The target was bacterial adenylate kinase: MYLIILGPPGAGKGTQSVLIAQKLGIKHLSTGEILRQAVTESTTLGLKAKEVMDSGNLVSDDIMIGIIKEAISDESAKKGFILDGFPRTIQQAEELDKIMDSLGYSSARVINITLDDNELIRRMLGRGRKDDTAETIKNRLNVYKEQTAPVKEHYSKKSAVFDIYGIGSINEINDRILEVLK

The starting binder was this nanobody, numbered sequentially along its chain: QVQLQESGGGLVQAGGSLRLSCAASERISTFYAMGWFRQGPGKEREFAAAIRLRDGSTYYADSVKGRFTISRDNDKNTVYLQMNSLKPDDTAVYYCAAKFYETGFGVDFEDEYDYWGQGTQVTVSS

The two are predicted to dock like this:
């Protein structure tokens, strides 16, 4: 089983992806851990990524795609995985599909944790950022939505997106996710 | 596997001070950021403080600004949280977290952190 988790900042993606990986017996593939391993092992792409990060820049799609390809090509990834933090762009999504097809993997399913804007604003205000206004929080939400809309649309065309209502306890949300994965 | 270990928690009277430590199993200079999140009784986990490790920039939740100071010691692979003028509302489990690379969402969203410690209890009595 091959999964991608999406959701806005503050939706609890990290908590849910760890629980899903544990309950399904699949790998939790954090983009940060994959990138760290590539750097630590001094892979060609890991060294390129380190140079970019040391310069204070974002890692490009091309570098990130290559590092993800190396990680999911590993034998330990064949049993299944949930990707957390990737893809974040349409280029990354399209290349992930090509990589998974070339490896003989079934198509990824997308778990999209949804919250209405009022609940996201409530959670963001409760994080102690007093200079956040409703306007600045709405702007951050719009940036998130603009970045993720092409990725979600890409997988929706394949009937691969499962929207999960993100209100409730951790276990209630996890049960909703596991139900759609049956 | 990156491991984070918190220490320095305990019981302290209101107005007192504690210093939390978070030791990492590898060089902290490799991370983009490290931070502290806290969870009070019956509350959701919330951001407290973070430091960007490239340039030393610090960020604080409004509830702790002026009372808490985050700092680092690269040679000891450790991040510190100096907590002064402690209040009963500061009672929480304090978690250290690390973020390997810049994702574009800053340092105050726990969803963007890759590694977490087990937490250390801080209890502030009146």
């Amino acid at each position: 089983m091959y999964l991608i988790i999406l959701g806005p900042p503050g939706a609890g993606k990290g908590t849910q992806s760890v629980l899903i990986a544990q309950k399904l017996g699949i790998k939790h593939l954090s983009t940060g851990e994959i990138l760290r391993q590539a750097v630590t092992e001094s892979t060609t792409l890991g060294l390129k990524a380190k140079e970019v990060m040391d310069s204070g820049n974002l890692v490009s799609d091309d570098i990130m795609i290559g590092i993800i390809k190396e990680a999911i090509s590993d034998e330990s990834a064949k049993k299944g995985f949930i990707l957390d933090g990737f893809p974040r762009t349409i280029q990354q999504a399209e290349e992930l599909d090509k990589i998974m097809d070339s490896l003989g993997y079934s198509s990824a399913r997308v778990i999209n944790i949804t919250l209405d804007d009022n609940e996201l604003i409530r959670r963001m205000l409760g994080r102690g950022r007093k200079d956040d206004t409703a306007e600045t929080i709405k702007n951050r939400l719009n940036v998130y939505k603009e970045q993720t809309a092409p990725v979600k649309e890409h997988y929706s065309k394949k009937s691969a997106v499962f929207d999960i209502y993100g209100i409730g306890s951790i276990n209630e949300i996890n049960d909703r996710i596991l139900e759609v994965l049956k | 596997q990156v491991q984070l270990q918190e220490s320095g928690g305990g019981l302290v009277q209101a107005g007192g001070s504690l210093r939390l430590s978070c030791a990492a199993s590898e060089r902290i200079s490799t991370f983009y950021a490290m931070g502290w999140f806290r969870q009070g009784p019956g509350k959701e986990r919330e951001f407290a403080a973070a430091i960007r490790l490239r340039d030393g920039s610090t960020y604080y939740a409004d509830s702790v600004k002026g009372r808490f100071t985050i700092s680092r010691d690269n040679d000891k692979n450790t991040v510190y949280l100096q907590m002064n003028s402690l209040k009963p509302d500061d009672t929480a489990v304090y978690y250290c977290a690390a973020k390997f690379y810049e994702t574009g969402f800053g340092v105050d969203f726990e969803d963007e952190y890759d590694y977490w410690g087990q937490g250390t209890q801080v209890t502030v009595s009146s």

Nothing was measured in the lab, so every structure and every effect described here was a computed prediction.

The first mutant changed the binder's R to L at position 54, in CDR2, and Y to N at position 101, in CDR3. R54 had only grazed the target, while Y101 lay against the target's T31, G32, L35, M53 and M64. After these mutations, the predicted affinity was far lower. No reliable pose emerged. Losing a large ring from a mostly nonpolar patch was the likelier cause, though the two changes were not separated.

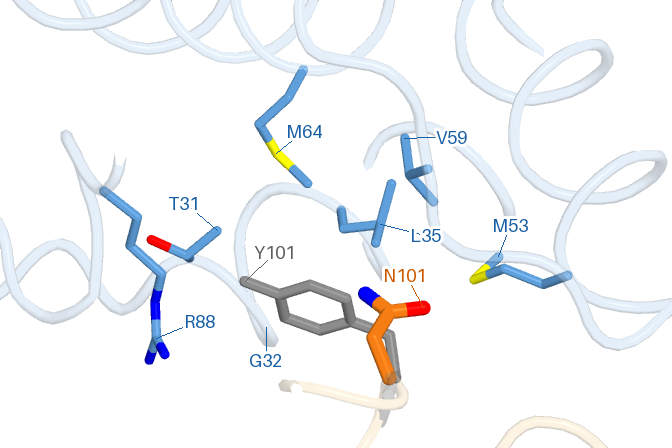
Y to N at position 101, laid onto the earlier pose near target T31, L35, M53 and M64, with the old side chain gray, the new one orange and the target's residues blue. The close-ups each come from a single predicted structure, whose polar contacts are dashed; only those that persist from model to model count as bonds in the text.

Next came Y to D at position 115, in CDR3, where the tyrosine hydrogen-bonded to the target's E33 and R36. Engineered into the current lead, still the starting design, this mutation loosened predicted binding. Both hydrogen bonds went, and the aspartate sat close to E33, where like charges probably repelled.

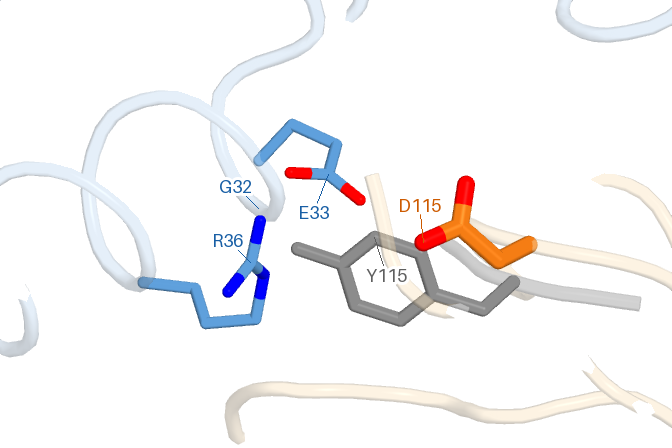
Y to D at position 115, beside target G32, E33 and R36.

As for Y to F at position 101, which removed only the hydroxyl from the ring facing the target's T31, L35 and methionines, the binder ended up binding worse in the model. Phenylalanine touched the same residues, although some contacts further along CDR3 were lost. The hydroxyl seemed to matter, but the local contacts did not show why.

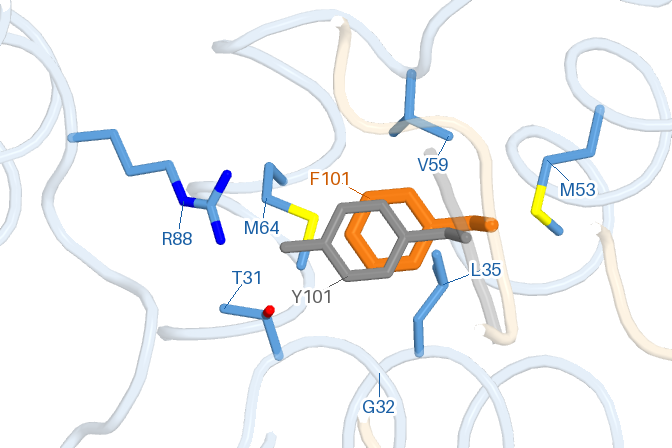
Y to F at position 101, among target T31, L35, M53 and M64.

We then saw E to Q at position 26, in CDR1, paired with D to P at position 108, in CDR3. E26 had formed a salt bridge with the target's R36, and D108 with its R129 and R140. After the pair, the computed affinity was lower. Q26 made no lasting contact, and P108 simply rested on the target's R127. The lost charge pairing could have been responsible, as could proline's constraint on the loop.

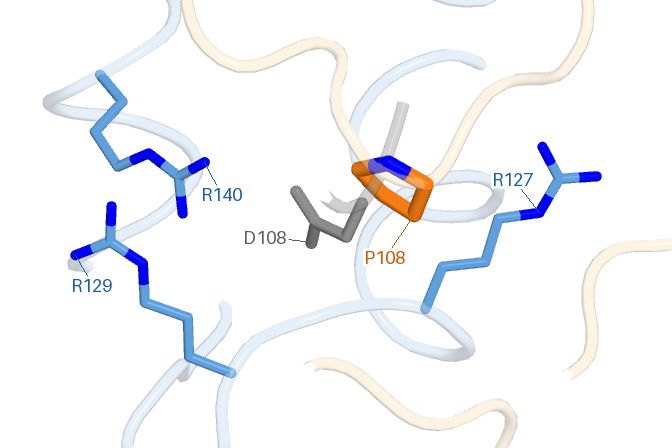
D to P at position 108, near target R127, R129 and R140.

Three CDR3 mutations then arrived together: E to L at position 102, F to Y at position 105, and D to T at position 111. On the target, E102 had touched L58, and F105 had touched P9 and Y144. D111 had hydrogen-bonded to the backbone of G10 through G12 and paired with K13. Engineered into the current lead, the trio tightened predicted binding, and all three were carried forward.

The pose shifted. L102 met the target's N57 and L58, Y105 met V143 and hydrogen-bonded to Q147, and T111 sat against P9 and K13. The binder's E110 now engaged the target's glycine-rich loop, and framework residues E44 and R45 reached G10 in that loop. This new seating may have explained the gain, but no single mutation could be credited.

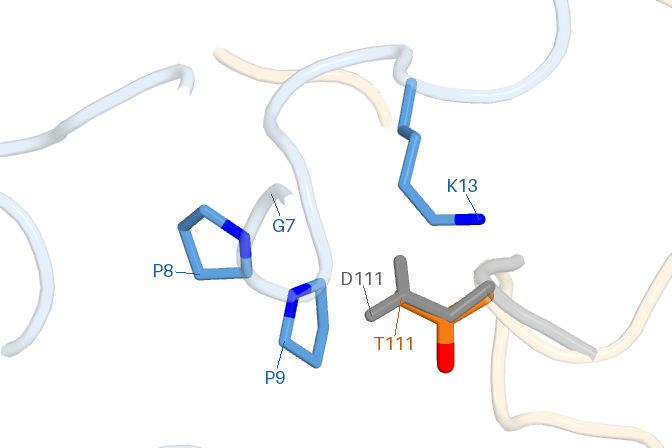
D to T at position 111, with the old binder laid onto the new pose, near target P9 and K13.

The following mutant carried L to Y at position 102, which touched the target's N57 and L58, and E to S at position 110, which hydrogen-bonded to the backbone of its G10 and G12. With this pair, the binder ended up binding far worse in the prediction. The model could not place it with confidence. Tyrosine may have been too bulky, or serine a poor substitute for an acid beside backbone amides.

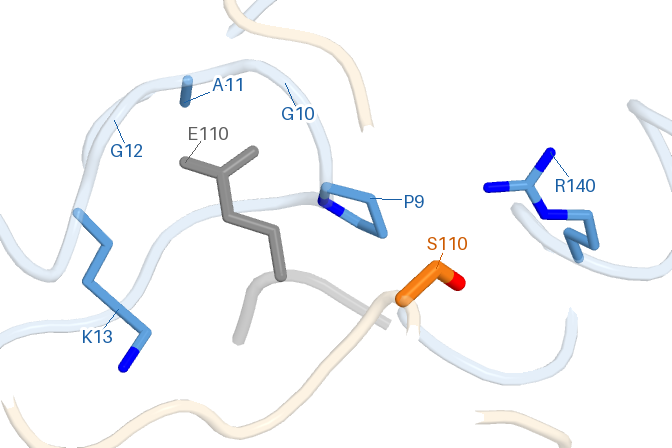
E to S at position 110, laid onto the earlier pose, beside target G10 through K13.

What about E to D at position 110 alone, shortening the acid that reached the target's G10 and G12? After this mutation, the predicted affinity was far lower. Again there was no dependable pose. Perhaps the shorter side chain could not reach the loop in this setting.

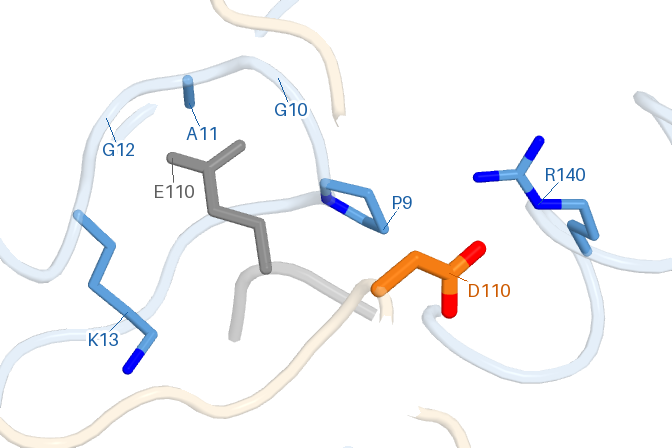
E to D at position 110, laid onto the earlier pose, beside target G10 through K13.

Next were L to N at position 102, facing the target's N57 and L58, and F to L at position 109, a CDR3 residue resting on its P9. Engineered into the current lead, these mutations tightened modelled binding, and both were kept. N102 still touched L58, L109 only brushed P9, and the binder's E110 added a hydrogen bond to the backbone of the target's A11. A smaller residue at 109 may have let its neighbour settle in, though the change at 102 could also have contributed.

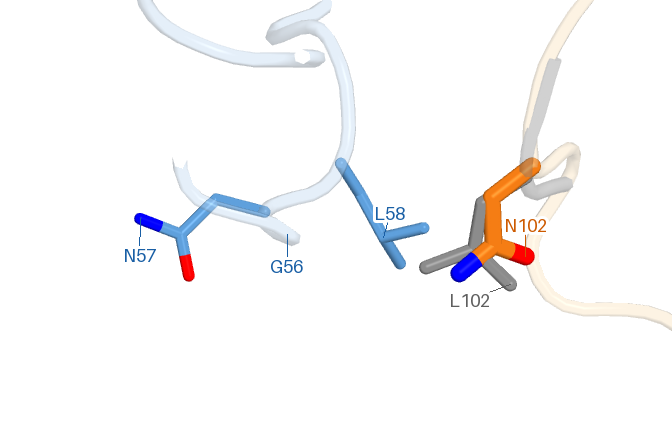
L to N at position 102, near target G56, N57 and L58.

E to D at position 110 then returned in this new background, where the glutamate bonded to the backbone of the target's G10, A11 and G12. This time the binder ended up with better predicted binding, and the mutant became the current lead. D110 kept only the bond to G10, but it also lay against the target's P9. Meanwhile the binder's L109 reached V143, and its E112 hydrogen-bonded to Q147. The same mutation had thus gone both ways, plausibly because the shorter acid fitted only once positions 102 and 109 had changed.

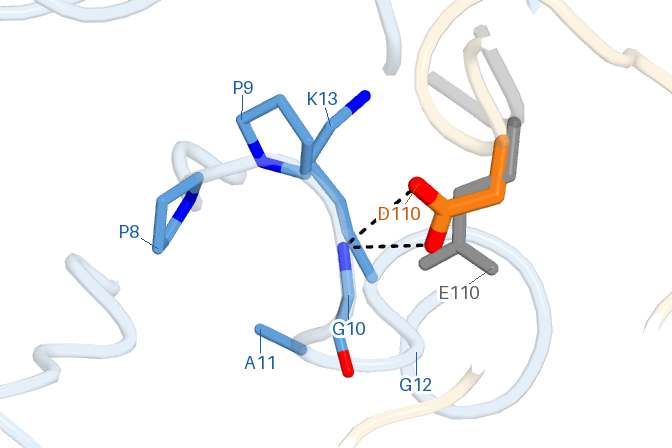
E to D at position 110, beside target P9, G10, A11 and G12.

Then came F to I at position 100, a CDR3 ring spanning the target's G32, L35, R36 and M53. After this mutation, the computed affinity was lower. Isoleucine kept G32 and R36 but lost L35 and M53, suggesting that the ring's reach mattered more than hydrophobicity alone.

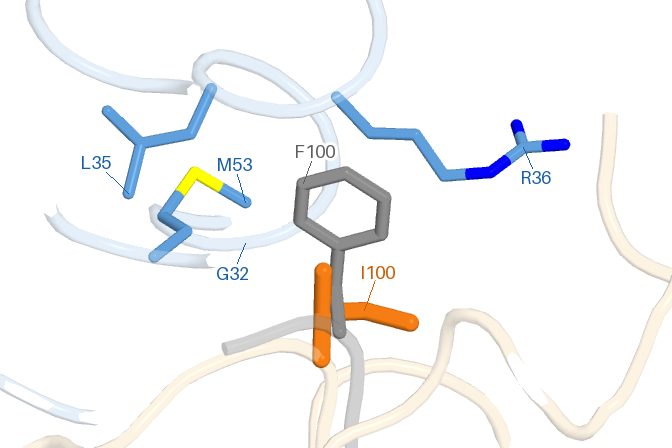
F to I at position 100, among target G32, L35, R36 and M53.

Another mutant combined Y to K at position 105, L to F at position 109, and T to I at position 111. Between them, the old residues had covered the target's V143, P9 and K13. Engineered into the current lead, the set greatly loosened predicted binding. The pose moved, none of the new residues held a stable contact, and the framework let go of the target's G10. Added bulk or the new charge may have unseated this stretch of CDR3.

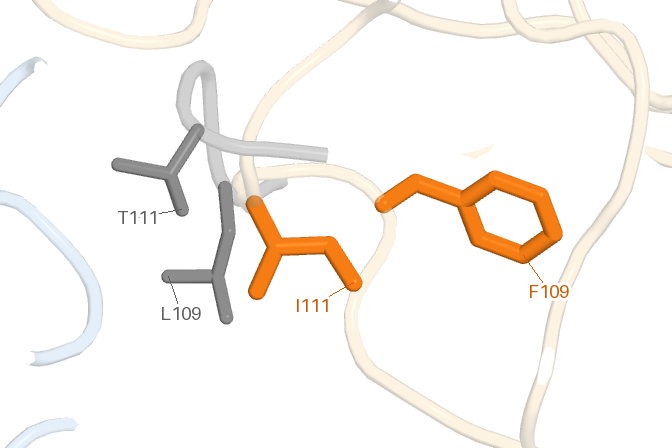
T to I at position 111 and L to F at position 109, with the old binder laid onto the new pose and no target residue close enough to draw.

We next had D to R at position 114 and Y to L at position 115. These CDR3 neighbours had hydrogen-bonded to the target, D114 to S30 and the backbone of G32, and Y115 to E33. With both changed, the binder ended up binding far worse in the model. No trustworthy pose was found. Arginine probably could not replace a short hydrogen-bond acceptor, and leucine had no hydroxyl to offer, but their shares were unknown.

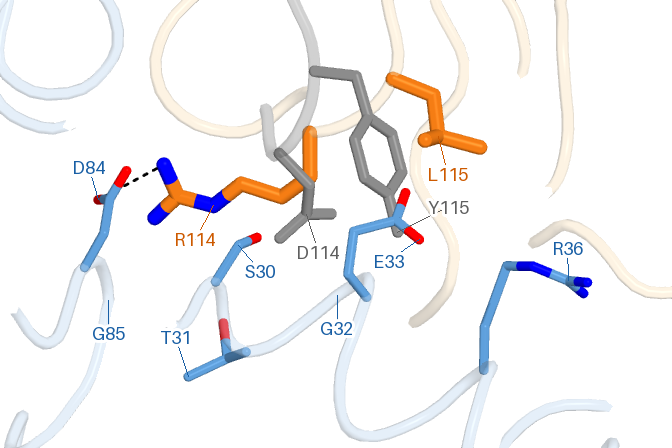
D to R at position 114 and Y to L at position 115, near target S30, G32 and E33.

Position 101 came up again with Y to E. In the current lead, this tyrosine hydrogen-bonded to the target's T31 as well as lying against G32, L35, M53 and M64. After the mutation, the predicted affinity was far lower. Glutamate retained only L35 and M53, and likely paid a price for placing a charge against nonpolar side chains.

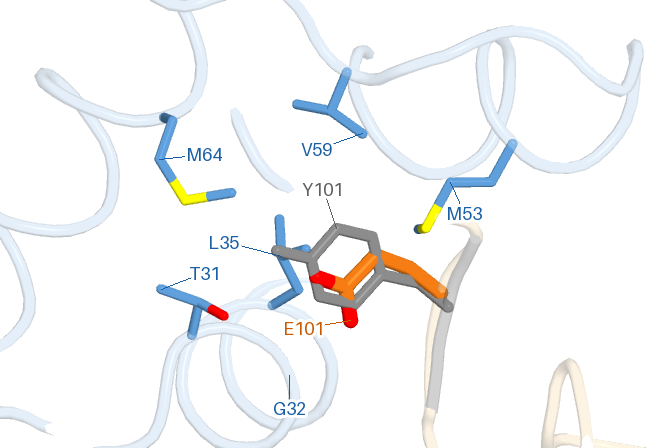
Y to E at position 101, among target T31, L35, M53 and M64.

F to M at position 100 was then combined with Y to F at position 101, altering both rings that covered the target's L35 and M53. Engineered into the current lead, the pair sharply loosened computed binding. M100 lost L35 and M53, as isoleucine had, while F101 kept its packing but could not hydrogen-bond to T31. Both losses probably counted, since each position had suffered when changed alone.

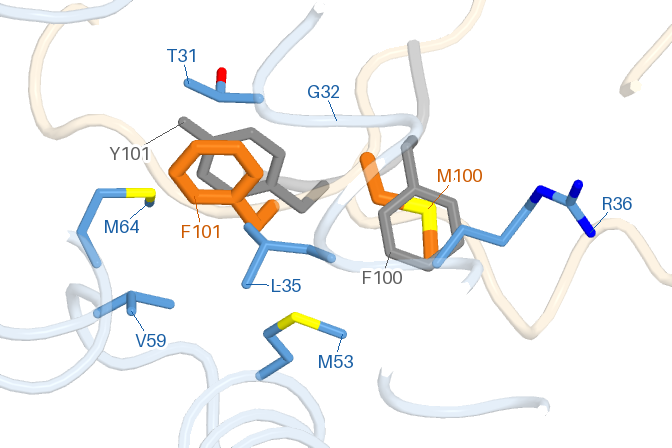
F to M at position 100 and Y to F at position 101, near target T31, L35, R36 and M53.

Another mutant brought D to V at position 110, T to L at position 111, and Y to R at position 115. The old residues had touched the target's P9 and G10, P9 and K13, and E33, respectively. As for this trio, the binder ended up with far worse predicted binding. It had no credible pose. Valine's side chain could not accept a hydrogen bond from the loop, which was one possible cause among three.

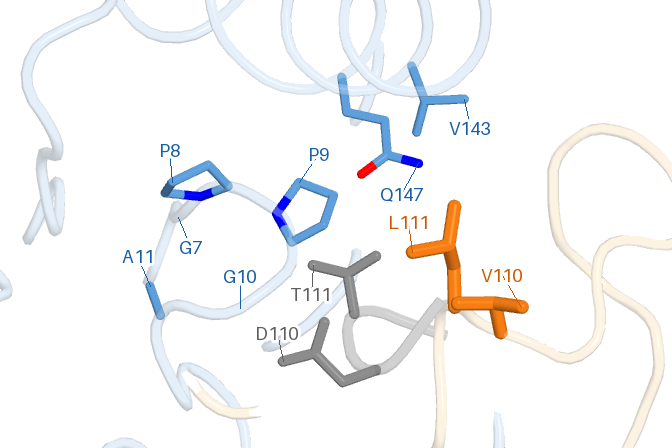
T to L at position 111 and D to V at position 110, laid onto the earlier pose, near target P9, G10 and A11.

The best design overall was the ninth mutant, predicted to bind far better than the start and with a confidently modelled interface. It differed by E to N at position 102, F to Y at 105, F to L at 109, E to D at 110 and D to T at 111.

Its sequence was: QVQLQESGGGLVQAGGSLRLSCAASERISTFYAMGWFRQGPGKEREFAAAIRLRDGSTYYADSVKGRFTISRDNDKNTVYLQMNSLKPDDTAVYYCAAKFYNTGYGVDLDTEYDYWGQGTQVTVSS

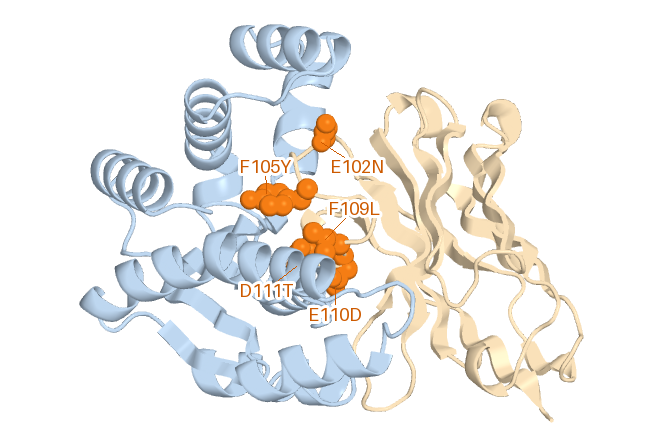
The whole final complex, with the target pale blue, the binder pale orange and the side chains that differ from the start as orange spheres.

So what did this target want? The predictions favored two aromatic rings over its L35 and M53 patch: phenylalanine at binder position 100, and tyrosine, hydroxyl included, at 101. Next to them, they favored keeping the binder's D114 and Y115 as hydrogen-bond partners for the target's S30, G32 and E33.

At the target's glycine-rich loop, they favored an acid at binder position 110, its best length depending on the surrounding sequence, flanked by the modest L109 and T111. The binder's N102 and Y105 belonged to favorable combinations but were never tested alone. Its E112, paired with the target's R88, and framework residues E44 and R45 also supported the modelled interface, though they were never varied.

The predictions argued against nonaromatic residues at 100 or 101 and against an acid at 115, facing the target's E33. More tentatively, because those mutations came in groups, they argued against removing the acid at 110 or 114 and against added bulk at 109 and 111.